Researcher: The target is a nuclear transport factor 2 family protein from an unclassified Nitrospirota bacterium, possibly just one domain of it: MIVCIGRRAHPLARWTVLALMGLAAVACSKASHINPDDAARVRKIDTTVERIRQAYTGKDASVLHSLFMPLDSLRTLEEEIQRDFAVYDRITLDFTIDRVMVDGADAAVYFHWLGQWQRAGDEQPLRERGHAILRLVGHQTLTVSGVDGDPPFGMAGRRIQSERPRGR

The starting binder is a nanobody: DVQLVESGGGLVQPGGSLRLSCAASESIISLYPMAWYRQGPGEQRELVAVITIDGTPYYADSVKGRFTISRDNAKNMVYLLMSNLRPEDTAVYYCNRNWSGPWGQGTQVTVSS

Predicted complex (target, then binder):
Amino acid sequence: MIVCIGRRAHPLARWTVLALMGLAAVACSKASHINPDDAARVRKIDTTVERIRQAYTGKDASVLHSLFMPLDSLRTLEEEIQRDFAVYDRITLDFTIDRVMVDGADAAVYFHWLGQWQRAGDEQPLRERGHAILRLVGHQTLTVSGVDGDPPFGMAGRRIQSERPRGR
Amino acid sequence: DVQLVESGGGLVQPGGSLRLSCAASESIISLYPMAWYRQGPGEQRELVAVITIDGTPYYADSVKGRFTISRDNAKNMVYLLMSNLRPEDTAVYYCNRNWSGPWGQGTQVTVSS
Repeated sequence: MIVCIGRRAHPLARWTVLALMGLAAVACSKASHINPDDAARVRKIDTTVERIRQAYTGKDASVLHSLFMPLDSLRTLEEEIQRDFAVYDRITLDFTIDRVMVDGADAAVYFHWLGQWQRAGDEQPLRERGHAILRLVGHQTLTVSGVDGDPPFGMAGRRIQSERPRGR
Repeated sequence: DVQLVESGGGLVQPGGSLRLSCAASESIISLYPMAWYRQGPGEQRELVAVITIDGTPYYADSVKGRFTISRDNAKNMVYLLMSNLRPEDTAVYYCNRNWSGPWGQGTQVTVSS
């Protein structure tokens, strides 16, 4: 996992002119080589991502709702997740975090996923994979502010038939 | 069951200020981001401001720079300080942790000369 930390230059330092003009510095390193304060932030990010994964696979709509900002775009996503819970009897999902971009209170978590969605009565699950971005906000307690890319959420609304041949 | 009670609305002239309060019956609301919504006459309910669990605020573009959301978790309170009010801010204001409710009665804000 690669962690990139954005830092805003102090107004009176050489970097102040660049920060006032909207330029910022970014430092990237392996997670095992970051300083203790940044390491604590990354651990909270990891914990939050795992809570989201567990709540989705466990069909815990209440926990997911508590982790999402009350934004219009996320309300739509929560409705799609509720449809997943109604359609699929069993959901399994694995996340692998590839990169974390931290900028102040904001974090972007780049991850890939592998999942299985099984309807009641089906012999074979739907199997899918993808790459997505989970956007988080906060310092000590993190909340989802956005989801981009190709997330695993909303699978029921997709026409994915690769795992199950259809006859007429 | 958490009860949410909005207060602090009233009639104010354009350019005026009001402070809305949201009182919660239980401390459990400190575990959620909280939001203010508003609904004008004949309009859909719309998001006004959000405050994260950690206290980071976010605002709709129409109120940015004029409104300030805050929370006091020790008192189970959420606030909305509204400044430089305009006639288009006239609405019933609601606080909630989610879009689906349950909704309180709200508090009426009327901006008129």

Where is the site?

Modeller: It spans the target's helical residues Ser62, His65, Ser66, Asp72 and Arg75, a loop from Phe68 to Leu71, Ala105 in another loop, and the Gly138 to Thr141 loop flanked by strand residues Val137 and Thr143. Numbering is sequential along each chain, without an antibody scheme. All structures and binding effects here are computed estimates, untested by experiment.

Researcher: The starting nanobody is our baseline. What happens with Tyr58 to Asp in CDR2, plus Arg97 to Lys and Asn98 to Asp in CDR3?

Modeller: This mutant is predicted to bind more weakly. It adds two negative charges and removes an aromatic ring, but neither it nor the baseline has a reliable placement on the target, so contacts offer no explanation.

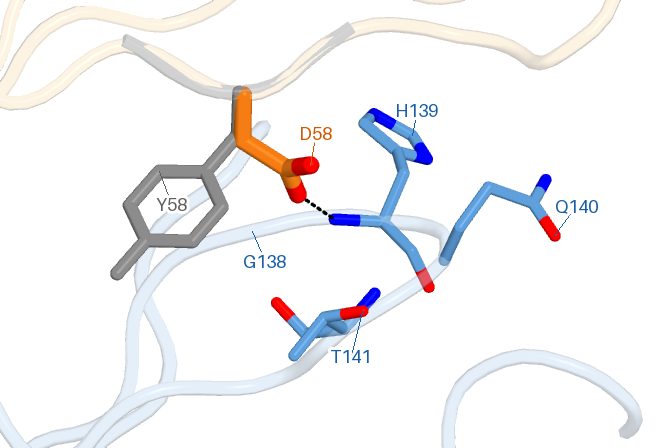
Tyr58 to Asp near target Gly138 to Thr141, with the old binder overlaid on the new pose, the old side chain gray, the new one orange and target residues blue. Throughout, dashed lines are the polar contacts of just the one model drawn; the description keeps to bonds found in a majority of the models.

Researcher: And Tyr32 to Ile, in CDR1?

Modeller: That is computed to be unfavorable. A branched hydrocarbon replaces the ring and its hydroxyl, but with the binding position still uncertain, no particular contact can be blamed.

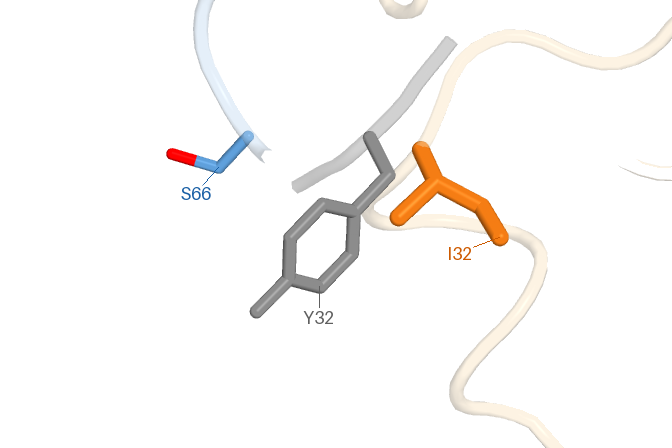
Tyr32 to Ile, with target Ser66.

Researcher: What about Tyr32 to Thr and Pro33 to Met in CDR1, with Thr52 to Met in CDR2?

Modeller: The combination is predicted to impair binding. Losing proline could loosen CDR1, though without a dependable model of the complex that is only a guess.

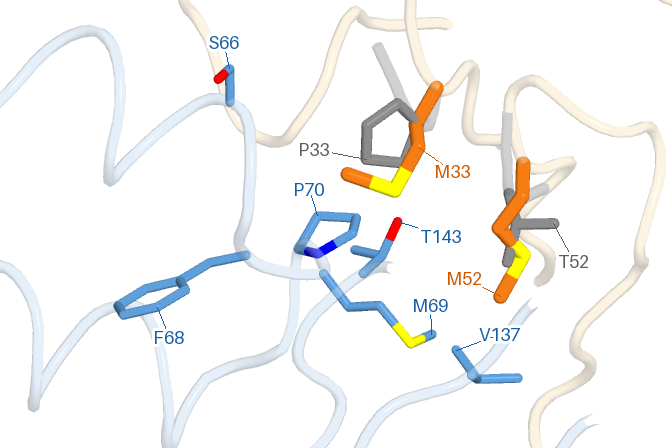
Pro33 to Met and Thr52 to Met, with target Ser66, Phe68 to Pro70, Val137 and Thr143.

Researcher: Suppose we pair Pro33 to Glu with Asp54 to Glu in CDR2.

Modeller: The pair is predicted to be damaging. One substitution adds a charge and the other lengthens an acidic side chain, but no clear interface emerges to explain the result. The starting sequence remains the baseline.

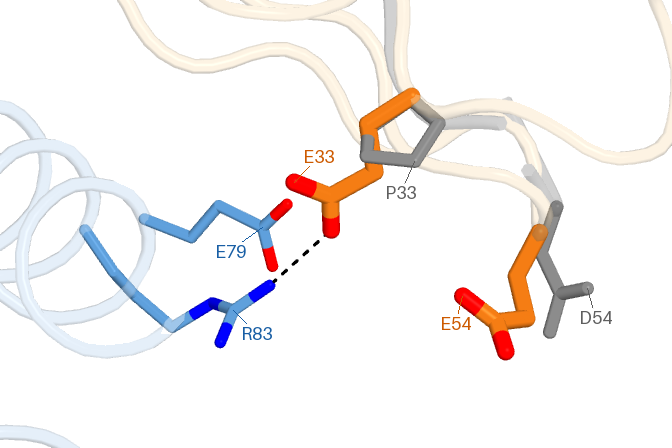
Pro33 to Glu and Asp54 to Glu with target Glu79 and Arg83, the old binder overlaid on the new pose.

Researcher: How does Leu31 to Glu in CDR1 fare alongside Asp54 to Glu and Thr56 to Tyr in CDR2?

Modeller: This mutant is predicted to bind more tightly, and all three substitutions enter the baseline. A defined interface now appears. The binder's Glu54 lies against target Gly138, His139 and Gln140 and hydrogen-bonds to the backbone of His139, Gln140 and Thr141. A carboxylate suits a loop offering backbone NH groups. The binder's Tyr56 rests on target Ala105, Val137 and Gly138 and hydrogen-bonds to His139, using both its flat ring and its polar character. Glu31 makes no lasting contact. Credit belongs to the set, particularly as Glu54 also appeared in the previous, unfavorable mutant.

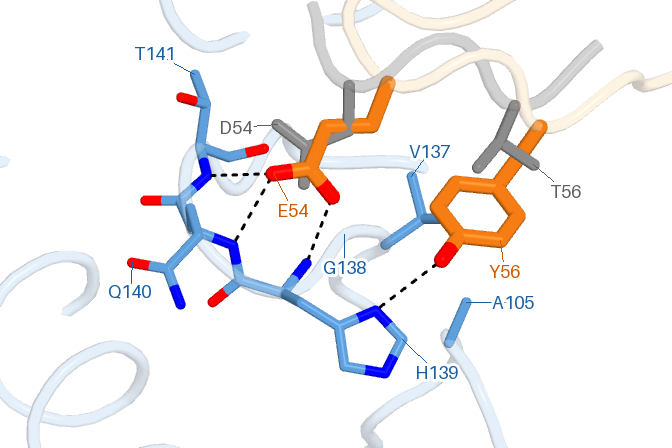
Asp54 to Glu and Thr56 to Tyr, with target Ala105 and Val137 to Thr141.

Researcher: What does Glu54 to Ile do on its own?

Modeller: It is predicted to impair binding severely, and the defined interface disappears. Isoleucine's side chain cannot accept hydrogen bonds from the target's His139 to Thr141 backbone, which suggests that those bonds anchor the nanobody.

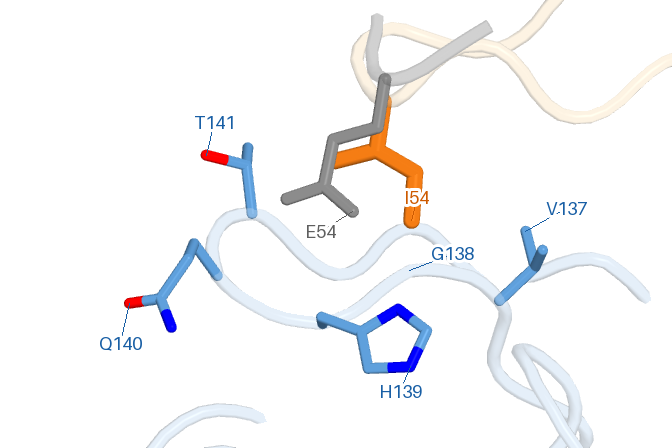
Glu54 to Ile, overlaid on the baseline pose, with target Val137 to Thr141.

Researcher: And Tyr58 to Val?

Modeller: That is computed to be highly unfavorable. The binder's Tyr58 contacts target Met69 and Val137 and hydrogen-bonds to Asp106, whereas the mutant has no reliable placement. Valine is hydrophobic too, but probably lacks the necessary reach, and it has no hydroxyl.

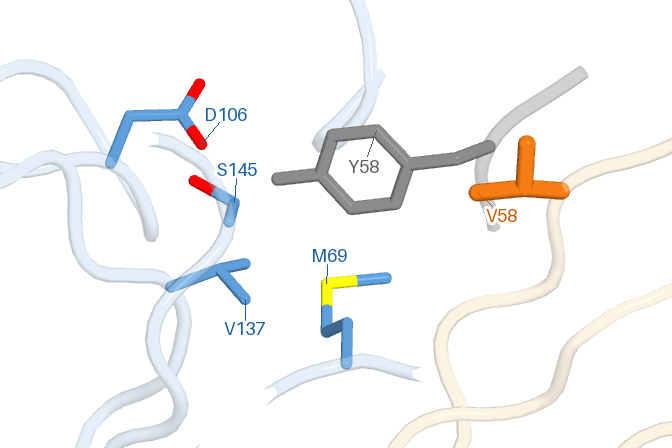
Tyr58 to Val, with target Met69, Asp106, Val137 and Ser145.

Researcher: Take Glu54 to Asp and Tyr56 to Ser, with Trp99 to Gly in CDR3.

Modeller: Much weaker binding is predicted, with no trustworthy arrangement of the two proteins. Aspartate keeps the charge but may fall short of the target's backbone, serine lacks the ring that covers target Ala105 and Val137, and glycine removes the indole lying against target Arg75. Any of these could contribute.

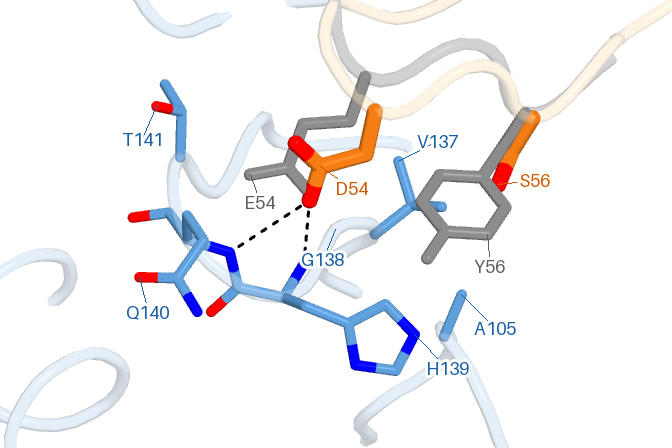
Glu54 to Asp and Tyr56 to Ser, with target Ala105 and Val137 to Thr141.

Researcher: What of Val50 to Ile, Ile53 to Phe and Tyr56 to Ser, all in CDR2?

Modeller: Together they are predicted to be very damaging, and the placement becomes uncertain. In the baseline, Val50 sits against target Met69 and Pro70, while Ile53 only grazes target Thr141 and Thr143. Enlarging both might crowd the interface, but losing the Tyr56 ring could be enough by itself.

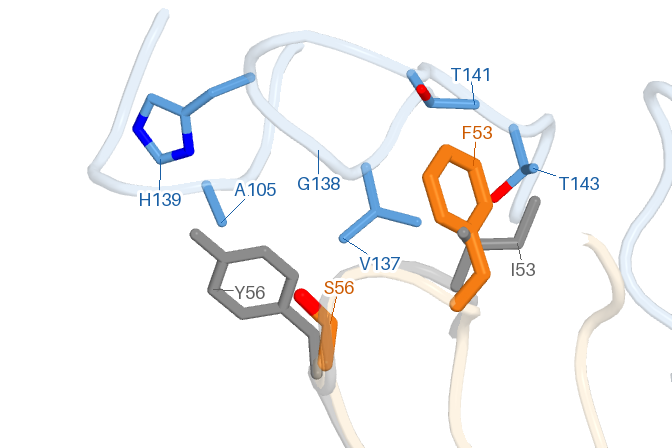
Tyr56 to Ser and Ile53 to Phe, overlaid on the baseline pose, with target Ala105, Val137 to His139, Thr141 and Thr143.

Researcher: How about Thr52 to Arg with Tyr56 to Asn?

Modeller: This mutant is predicted to bind far more weakly, without a well-defined interface. The binder's Thr52 fits against target Met69 and Val137, a nonpolar patch probably ill suited to a long, charged arginine. Asparagine at 56 can form hydrogen bonds but cannot match the surface of a ring.

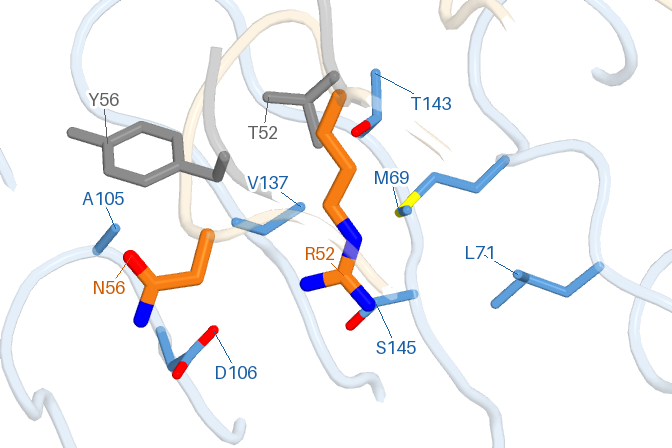
Thr52 to Arg and Tyr56 to Asn, overlaid on the baseline pose, with target Met69, Leu71, Ala105, Asp106, Val137, Thr143 and Ser145.

Researcher: And Ile53 to Leu with Arg97 to Leu?

Modeller: The pair is computed to be unfavorable. The binder's Ile53 merely brushes target Thr141 and Thr143, as Arg97 does target Pro70, yet the mutant's position is no longer clear. Such light contacts explain little, and a change in the binder's loop shapes is one possibility.

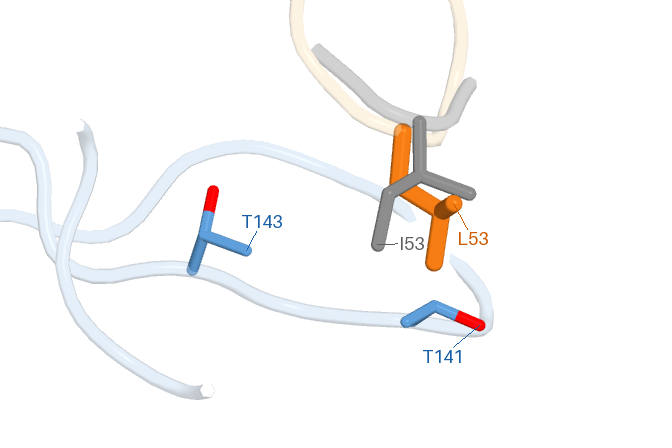
Ile53 to Leu, overlaid on the baseline pose, with target Thr141 and Thr143.

Researcher: Consider Tyr56 to Thr, Tyr58 to Asp and Trp99 to Gly.

Modeller: They are predicted to impair binding greatly, leaving no credible placement. Three aromatic side chains go at once, which in the baseline cover target Ala105, Val137, Met69 and Arg75 between them. The binder's new Asp58 might also be repelled by target Asp106.

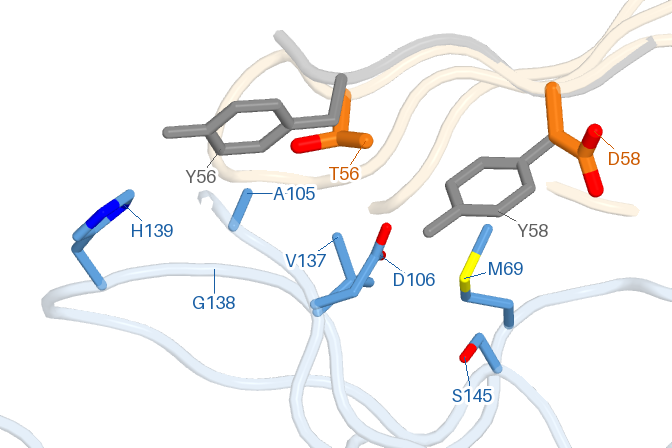
Tyr58 to Asp and Tyr56 to Thr, overlaid on the baseline pose, with target Met69, Ala105, Asp106, Val137 to His139 and Ser145.

Researcher: What about Asn98 to Gly alone?

Modeller: That is predicted to be advantageous, and Gly98 joins the baseline. Asn98 has no persistent contact with the target, while glycine lightly touches target His65 and Pro70. Elsewhere, the binder's Tyr58 loses its contact with target Val137. The new contacts are slim, so the benefit may come from glycine letting CDR3 bend closer to the target's helix.

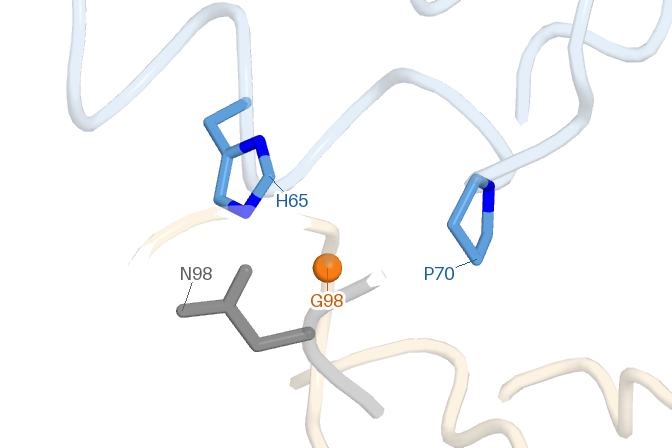
Asn98 to Gly, with target His65 and Pro70.

Researcher: From there, what happens with Val50 to Leu, Thr52 to Gly and Tyr58 to Asn?

Modeller: The mutant is computed to be strongly unfavorable and cannot be placed reliably. All three original residues touch target Met69, and Val50 also meets target Pro70. Removing the side chain at 52, shrinking 58 and enlarging 50 plausibly spoils the fit around that methionine.

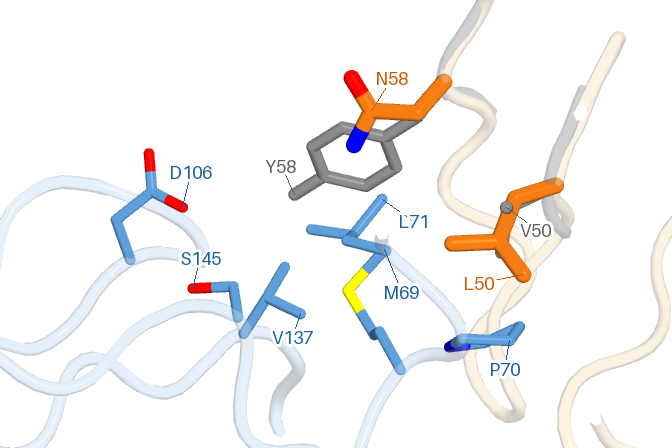
Tyr58 to Asn and Val50 to Leu, overlaid on the baseline pose, with target Met69 to Leu71, Asp106, Val137 and Ser145.

Researcher: And Tyr56 to Trp?

Modeller: Weaker binding is predicted, although the interface stays defined. Tryptophan keeps the contact with target Ala105 and leans on His139, but gives up the hydrogen bond to His139 and the contact with Val137. The binder's Pro33 gains contacts with target Pro70 and Thr143, apparently not enough to compensate. Tyrosine's particular shape and hydroxyl seem to matter beyond its being aromatic.

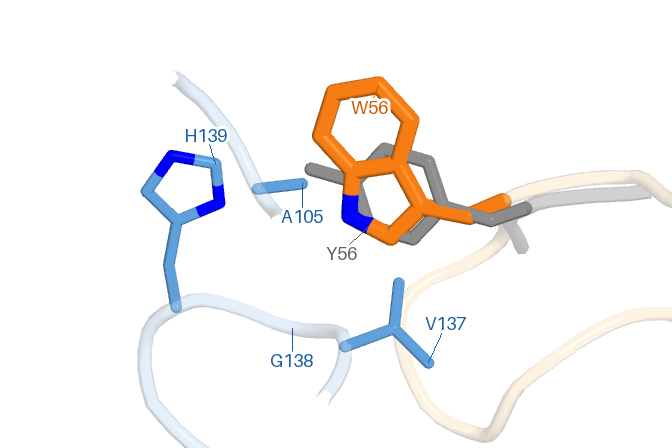
Tyr56 to Trp, with target Ala105 and Val137 to His139.

Researcher: What about Val50 to Ile with Thr52 to Met?

Modeller: This pair is predicted to be highly damaging, and the binding position becomes doubtful. Both substitutions add bulk where the binder already meets target Met69, with Val50 also against target Pro70. Hydrophobic chemistry suits that surface, so lack of room is the likelier problem.

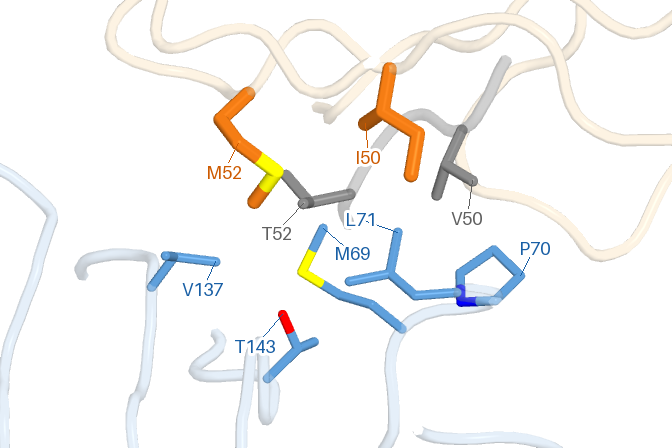
Val50 to Ile and Thr52 to Met, with target Met69 to Leu71, Val137 and Thr143.

Researcher: And Val50 to Ala, with Gly101 to Glu in CDR3?

Modeller: That mutant is predicted to bind much more tightly, and both substitutions pass into the baseline. Ala50 keeps the contact with target Pro70 but, like the binder's Tyr58, no longer touches target Met69. Meanwhile the binder's Pro33 gains target Met69, Ala35 gains target Pro70, and Thr52 gains target Thr143. A smaller residue at 50 may let the target's loop settle deeper. Position 101 makes no stable contact before or after, but an indirect contribution from Glu101 cannot be excluded.

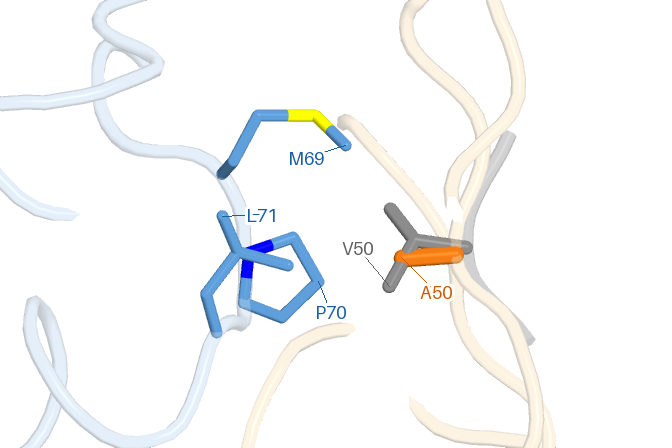
Val50 to Ala, with target Met69 to Leu71.

Researcher: How does Tyr32 to Arg with Ala50 to Leu compare?

Modeller: It is predicted to impair binding sharply, with no dependable interface left. The binder's Tyr32 rests on target Ser66, and arginine replaces that ring with a flexible, charged chain. Leucine probably crowds target Pro70, consistent with the other enlargements at 50, though none of those comes alone.

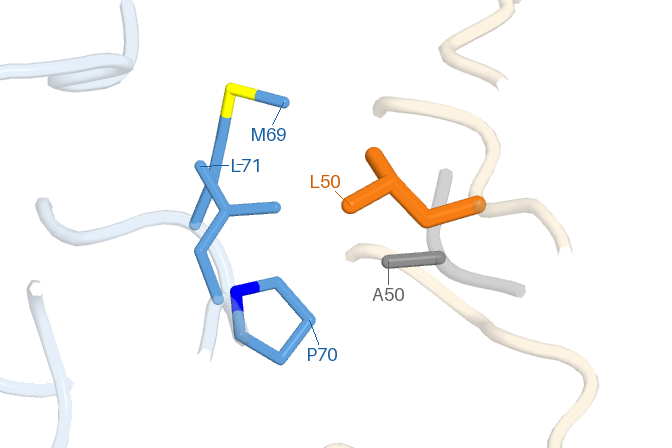
Ala50 to Leu, with target Met69 to Leu71.

Researcher: Which design comes out best overall?

Modeller: The one carrying Leu31 to Glu, Val50 to Ala, Asp54 to Glu, Thr56 to Tyr, Asn98 to Gly and Gly101 to Glu. It is predicted to bind far more tightly than the start, with a confidently modelled interface: DVQLVESGGGLVQPGGSLRLSCAASESIISEYPMAWYRQGPGEQRELVAAITIEGYPYYADSVKGRFTISRDNAKNMVYLLMSNLRPEDTAVYYCNRGWSEPWGQGTQVTVSS

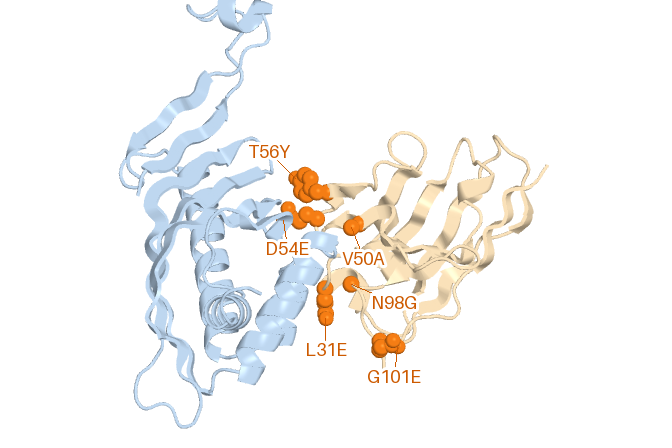
The whole final complex, with the target pale blue, the binder pale orange and side chains that differ from the start as orange spheres.

Researcher: So what does this target want from a binder?

Modeller: The predictions favor a CDR2 that grips the target's Gly138 to Thr141 loop, with glutamate at 54 accepting backbone hydrogen bonds and tyrosine at 56 covering target Ala105 and Val137 while bonding to His139. They also favor keeping Tyr58, which ends up against target Leu71 alongside the framework's Leu47.

Around target Met69 and Pro70, compact side chains do best: the binder's Pro33, Ala35, Ala50 and Thr52. Nearby, its Tyr32 meets target Ser66 and its Ile53 meets target Thr141. In CDR3, glycine is favored at 98. The backbone of Arg97 and Gly98 hydrogen-bonds to target His65, as does Ser100, while Trp99 lies against target Arg75.

The predictions argue against isoleucine at 54, valine at 58, and tryptophan at 56, each shown by a single substitution. On the less direct evidence of combined substitutions, they also disfavor small residues at 56, stripping away Trp99, and extra bulk at 50 or 52.